The target is diacetyl reductase ((R)-acetoin forming) from Lactobacillus gasseri.

Target sequence: MTKLAIVTGAGQGIGKGIAERLVKDGYAIAVADINSETATEVANKLRNKGYQAKAYYVDVGENKIVNVIYSAYVFS

Starting minibinder sequence: MKIINFEDLEIVFAGGGKFTEEQALLIIAQMFVITEDEEERKQFRKVLKENRDKVLSVMKKTGRENSPAFKKVKKIIEEN

Every structure and outcome described here is a computed view of the interface, not a laboratory measurement.

## Mutant 1: V12M

The starting design is the first reference, meaning the best design so far. V12, in its second strand, forms backbone hydrogen bonds with target I6 and T8 and rests against V7 and I18. The predicted consequence of V12M is weakened binding. The mutant cannot be placed reliably, perhaps because methionine suits this strand less well than compact, β-branched valine.

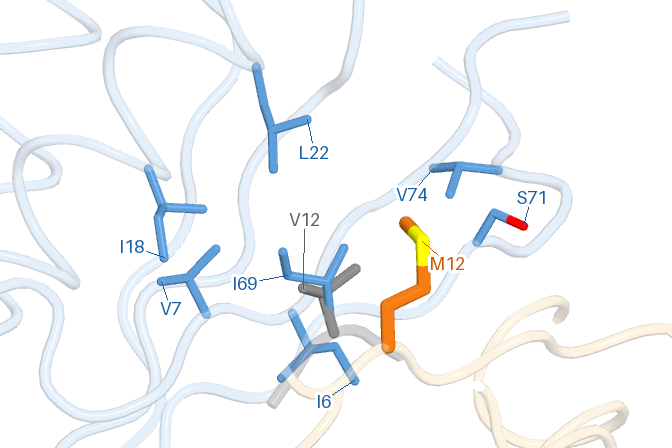
V12M near target I6, V7 and I18, with the old side chain gray, the new one orange and target residues blue. These views use one predicted model apiece and draw its polar contacts as dashes; the text follows the consensus of the predictions, so the two can differ.

## Mutant 2: F13R/G17E

Binder strand residue F13 lies against target T8, while loop residue G17 has no stable contact. Against the reference, F13R/G17E is computed to be negative for binding. No dependable pose emerges; losing either the aromatic ring or glycine's flexibility could be responsible.

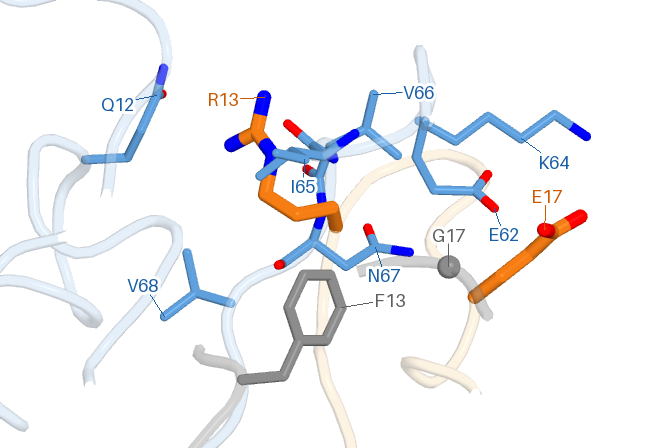
F13R/G17E overlaid on the reference pose, near target Q12, E62 and K64.

## Mutant 3: M31Y

M31, in the binder's first helix, touches target I6 and Y56. According to the prediction, M31Y makes the binder worse at holding the target. Its placement becomes uncertain, possibly because a rigid ring cannot fit where methionine bends.

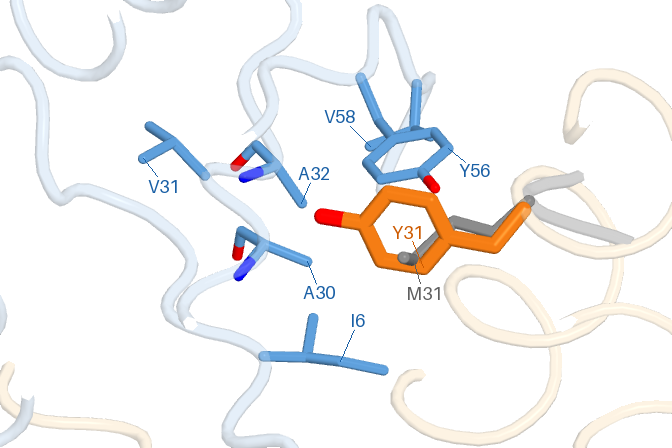
M31Y overlaid on the reference pose, near target I6, Y56 and V58.

## Mutant 4: A14P

Binder A14, just beyond the second strand, shares a backbone hydrogen bond with target T8. When A14P is introduced, predicted binding improves greatly, and this mutant becomes the reference. The pose shifts: proline trades the bond for packing against target T8, G15 and I18, and binder E10 reaches target A5. The ring plausibly stiffens the loop while adding nonpolar contact.

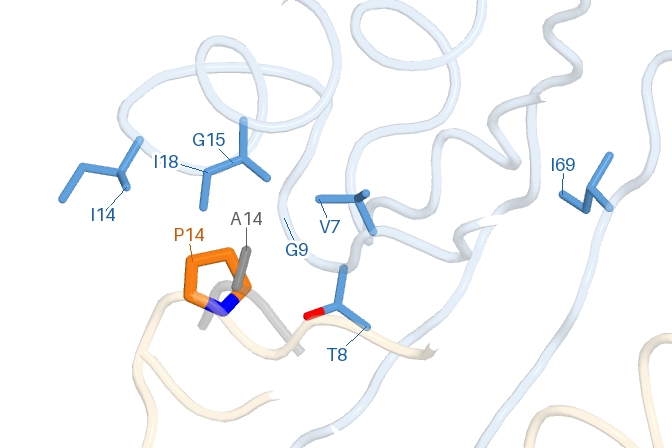
A14P beside target T8, G15 and I18.

## Mutant 5: D8N

Binder loop residue D8 touches target M1 and pairs with the backbone of L4. D8N leaves the modelled hold far looser than that of the reference. No reliable pose remains, so contacts cannot explain the cost of this small change.

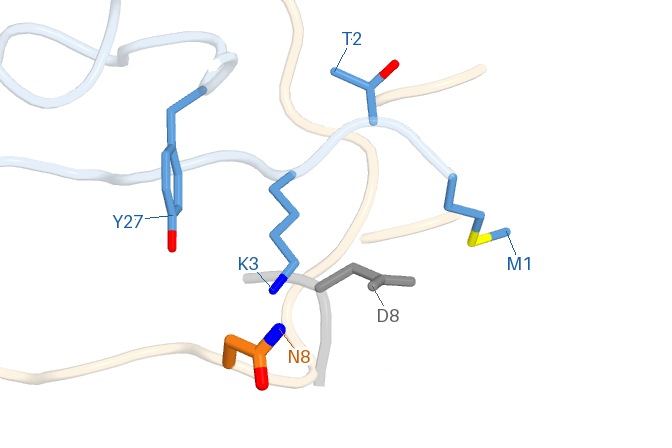
D8N overlaid on the reference pose, near target M1, T2 and K3.

## Mutant 6: F19L/D37I

In the binder's loops, F19 touches target V60 and D37 forms a salt bridge with target K54. With F19L/D37I in place, predicted binding is weaker than for the reference. Both new residues keep their partners, but K54 loses its salt bridges to binder positions 37 and 40. Lost charge pairing may contribute, although neither substitution is tested alone.

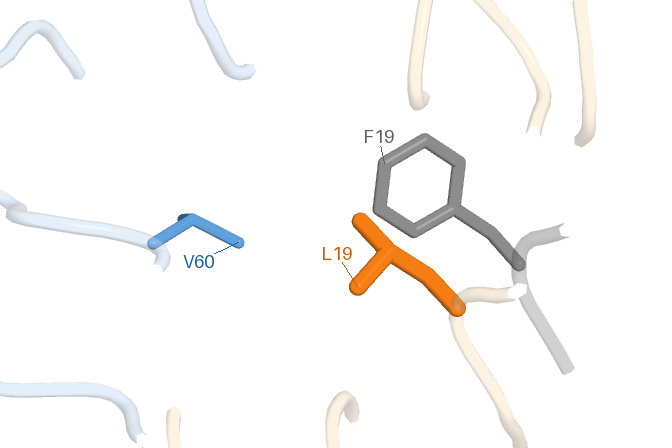
F19L beside target V60.

## Mutant 7: E10I/E40H

Binder E10 pairs with the backbone of target L4 and I6 and touches A5 and Y27. E40, in the binder's second helix, forms a salt bridge with target K54 and a hydrogen bond with Y56. The computed consequence of E10I/E40H is strengthened binding, and both substitutions are carried forward. I10 preserves the strand contacts, while H40 keeps the hydrogen bond and lies against target L4, K54 and Y56. Better strand propensity, broader packing or both may outweigh the lost salt bridge.

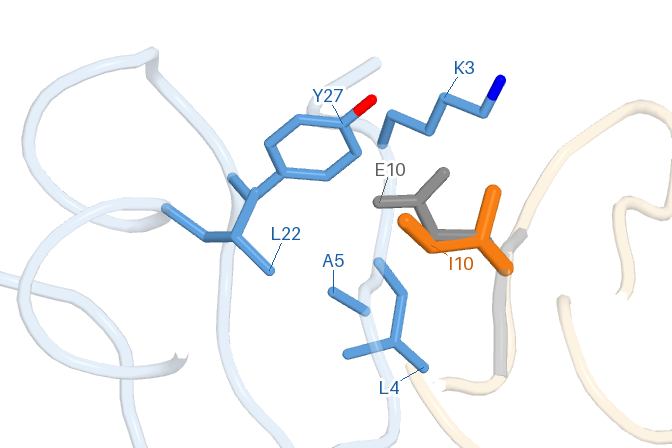
E10I beside target L4, A5 and Y27.

## Mutant 8: R64K

Binder loop residue R64 donates a hydrogen bond to the backbone of target V66. The computed effect of R64K on binding is essentially flat, and the reference is retained. Lysine only grazes target V66 and N67, suggesting that the bond contributes little.

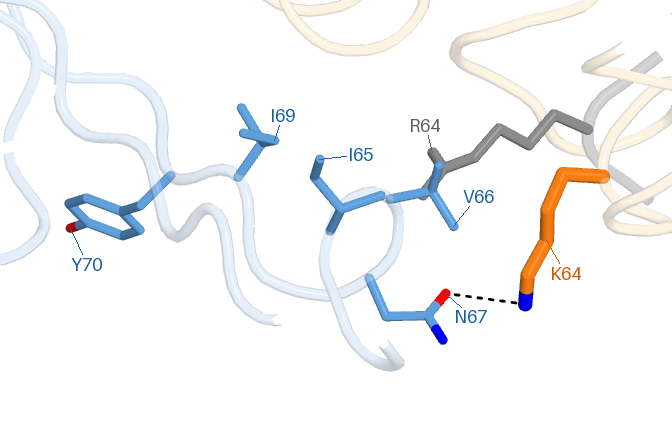
R64K beside target I65, V66 and N67.

## Mutant 9: D8N/I11V

Binder D8 pairs with the backbone of target L4, and strand residue I11 touches target I6 and T8. According to the prediction, D8N/I11V makes the binder better at holding the target, so it becomes the reference. N8 only brushes target K3 and L4, while V11 retains I6. These reduced contacts do not explain the gain. Although D8N alone is unfavorable in mutant 5, the background has since changed, so I11V cannot take sole credit.

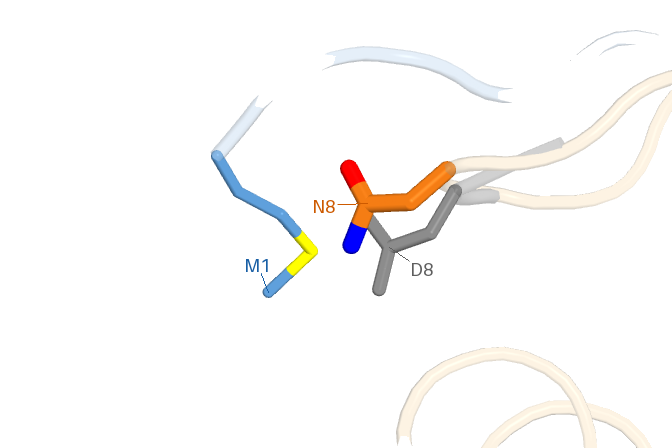
D8N near target M1.

## Mutant 10: E7L/Q23E

Binder loop residue E7 grazes target K3, and first-helix Q23 grazes target E62 and K64. When E7L/Q23E enters the reference, modelled binding declines. L7 finds no lasting partner, E23 only skims target V66, and binder M31 and I34 lose target V68. Repulsion between E23 and target E62 is one possible cause.

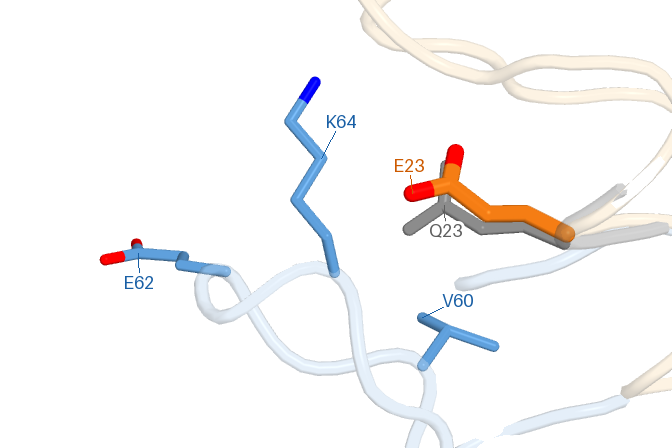
Q23E near target V60, E62 and K64.

## Mutant 11: M31V

Binder M31 now spans target I6, Y56 and V68. M31V leaves the predicted hold looser. Valine reaches only Y56, binder Q30 loses its hydrogen bond to target V66, and binder I34 exchanges target V68 and Y70 for Y56. Valine appears too short to bridge this patch fully.

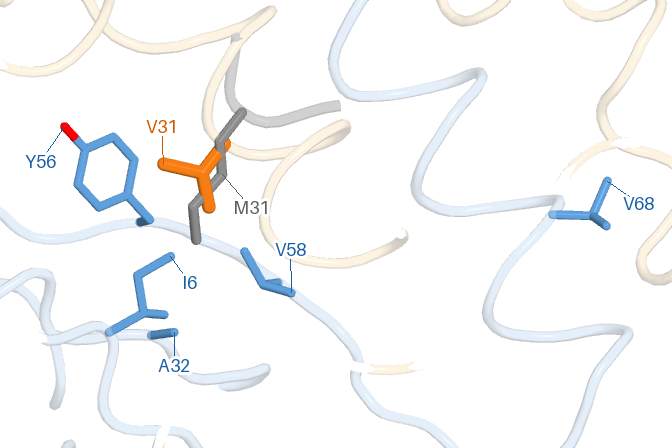
M31V among target I6, Y56 and V68.

## Mutant 12: F19H/Q43I

Binder F19 touches target V60, while second-helix Q43 bonds to the backbone of target T2 and lies against L4. With F19H/Q43I in place, computed binding is weaker than for the reference. H19 has no persistent contact, and I43 keeps only L4. Either a more polar ring at 19 or the missing hydrogen bond at 43 could account for this.

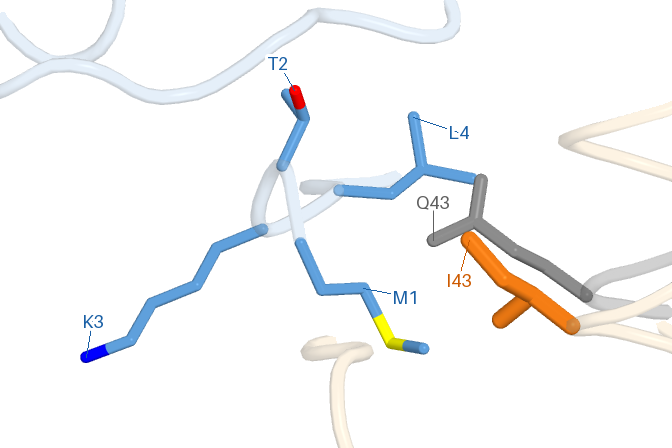
Q43I beside target T2 and L4.

## Mutant 13: M31R

M31R places a charge where binder methionine meets target I6, Y56 and V68. The predicted consequence is greatly weakened binding. The binder moves, arginine retains only Y56, and neighboring helix residues release target V66 and V68. This largely nonpolar patch probably accommodates a charge poorly, even on a long, flexible side chain.

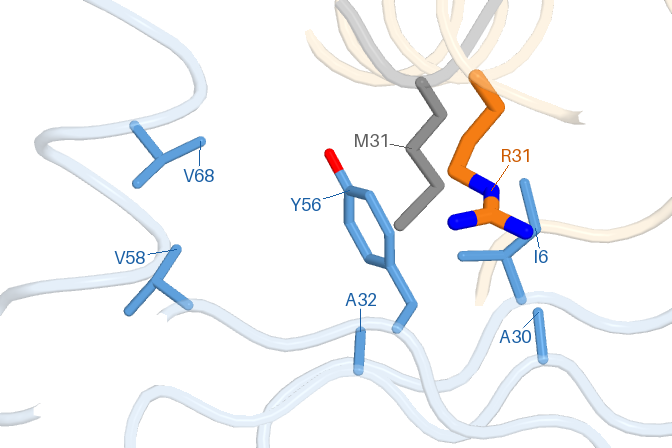
M31R among target I6, Y56 and V68.

## Mutant 14: I27V/M31V

In the binder's first helix, I27 touches target V60 and V66, and M31 touches target I6, Y56 and V68. Against the reference, I27V/M31V is computed to be strongly negative for binding. In an altered pose, V27 meets target I6, T8, V58 and V60, and V31 meets I6 and Y56, leaving V66 and V68 behind. The decline exceeds that of M31V alone, suggesting that shortening position 27 compounds the defect.

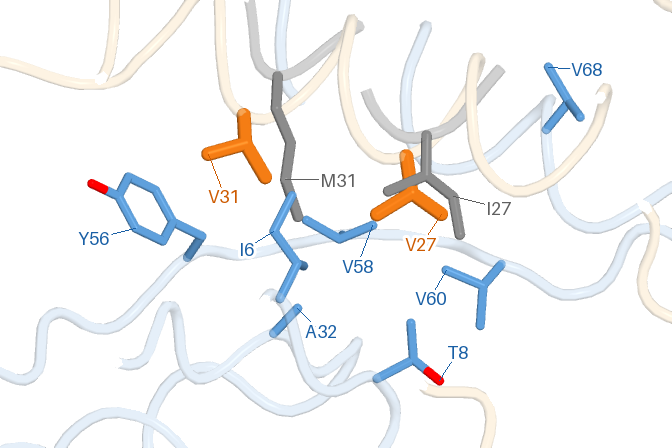
I27V/M31V among target I6, Y56, V60 and V68.

## Mutant 15: M31V/R64K

Binder M31 contacts target I6, Y56 and V68, while R64 touches target I65 and hydrogen-bonds to V66 and N67. According to the prediction, M31V/R64K makes the binder worse at holding the target. V31 keeps only Y56, and K64 scarcely reaches V66. The earlier single substitutions point to M31V as the likelier cause.

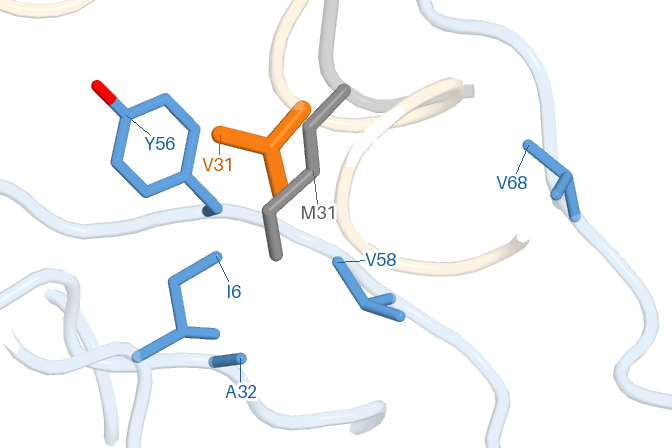
M31V near target I6, Y56 and V68.

## Mutant 16: L26S/Q43M

Binder first-helix L26 rests on target V66, and Q43 engages target T2 and L4. When L26S/Q43M is introduced, predicted binding declines. The pose changes, S26 has no stable partner, and M43 keeps L4 without bonding to T2. Lost nonpolar contact and the missing hydrogen bond are both plausible causes.

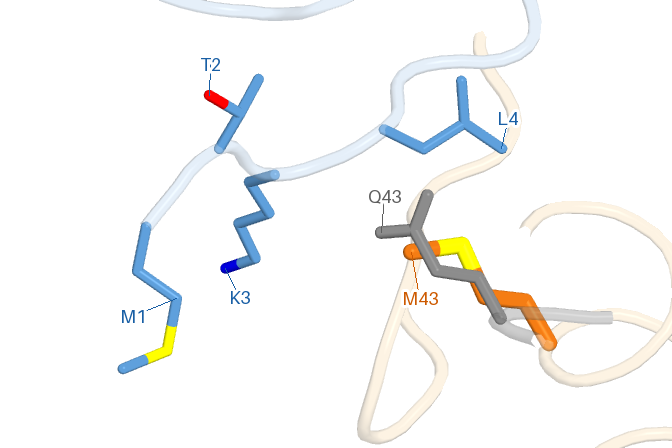
Q43M beside target T2 and L4.

## Mutant 17: L26Y/R64F

Binder L26 and R64 both contact target V66, with R64 also engaging I65 and N67. L26Y/R64F leaves the computed hold looser than that of the reference. The binder repositions, with Y26 just brushing target I69 and A72 and F64 making no lasting contact. One or both rings may fit poorly against the target loop around V66.

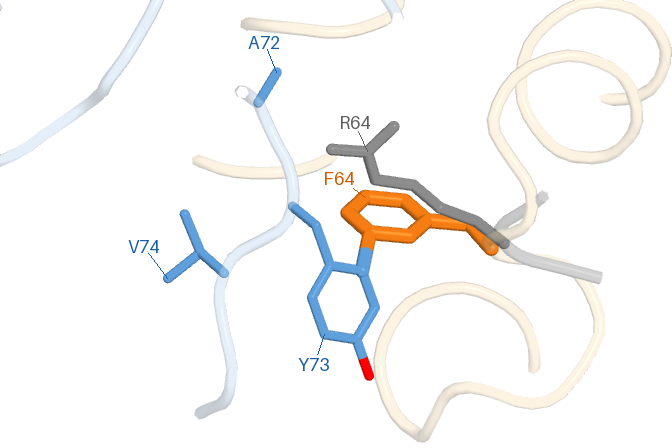
R64F near target A72, Y73 and V74, with the reference binder overlaid on the new pose.

## Mutant 18: L9M/I27M

Binder strand residue L9 touches target L4, and I27 touches target V60 and V66. With L9M/I27M in place, predicted binding is about the same, and the reference stands. M9 retains L4, while M27 keeps V66 and exchanges V60 for target I6, T8 and V58. Methionine seems to be an adequate nonpolar replacement, although its wider reach brings no evident gain.

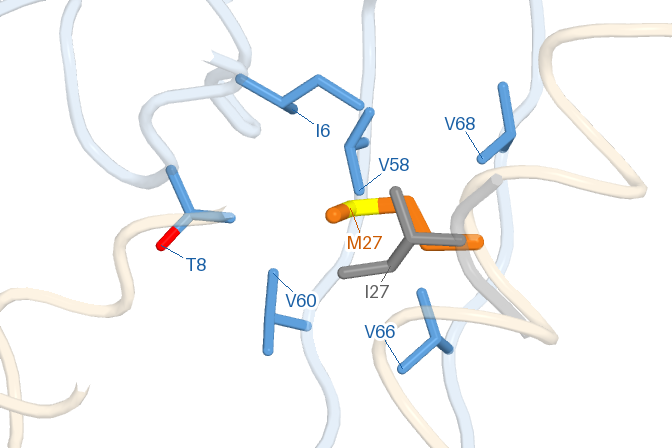
I27M among target I6, T8, V58 and V66.

## The resulting design

The best design is mutant 9, which carries D8N/E10I/I11V/A14P/E40H and is predicted to bind far better than the starting design.

Final sequence: MKIINFENLIVVFPGGGKFTEEQALLIIAQMFVITEDEEHRKQFRKVLKENRDKVLSVMKKTGRENSPAFKKVKKIIEEN

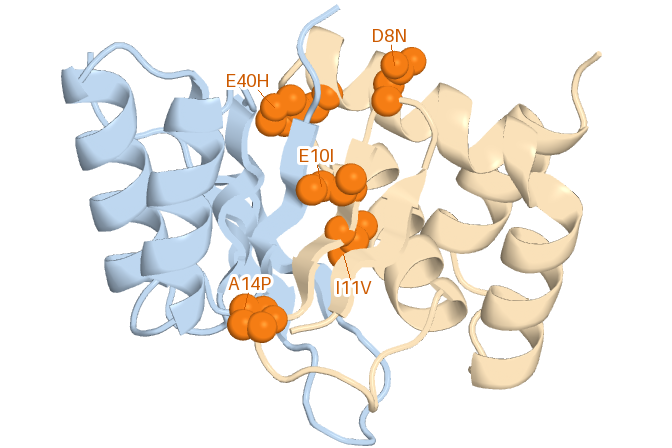
The final complex, with the target pale blue, the binder pale orange and side chains that differ from the start as orange spheres.

The predictions favor a binder strand whose positions 10 and 12 pair with the backbone of target L4, I6 and T8. Its preferred form has β-branched nonpolar residues at 10 to 12 and is followed by proline at 14, against target G15 and I18. That proline is the only substitution to improve predicted binding on its own.

On the binder's helices, the predictions favor flexible, uncharged methionine at 31, spanning target I6, Y56 and V68, and sizeable aliphatic residues at 26 and 27 against target V66. Binder F19 on target V60, H40 on target Y56 and Q43 bonded to target T2 are also favored, though on evidence from paired substitutions only. Lysine at 64 is tolerated, as are methionines at 9 and 27 together.

The models argue against methionine at 12 and against an aromatic, short or charged residue at 31. More broadly, they disfavor changes that draw the first helix away from target V66 and V68, a loss that repeatedly accompanies weaker predicted binding.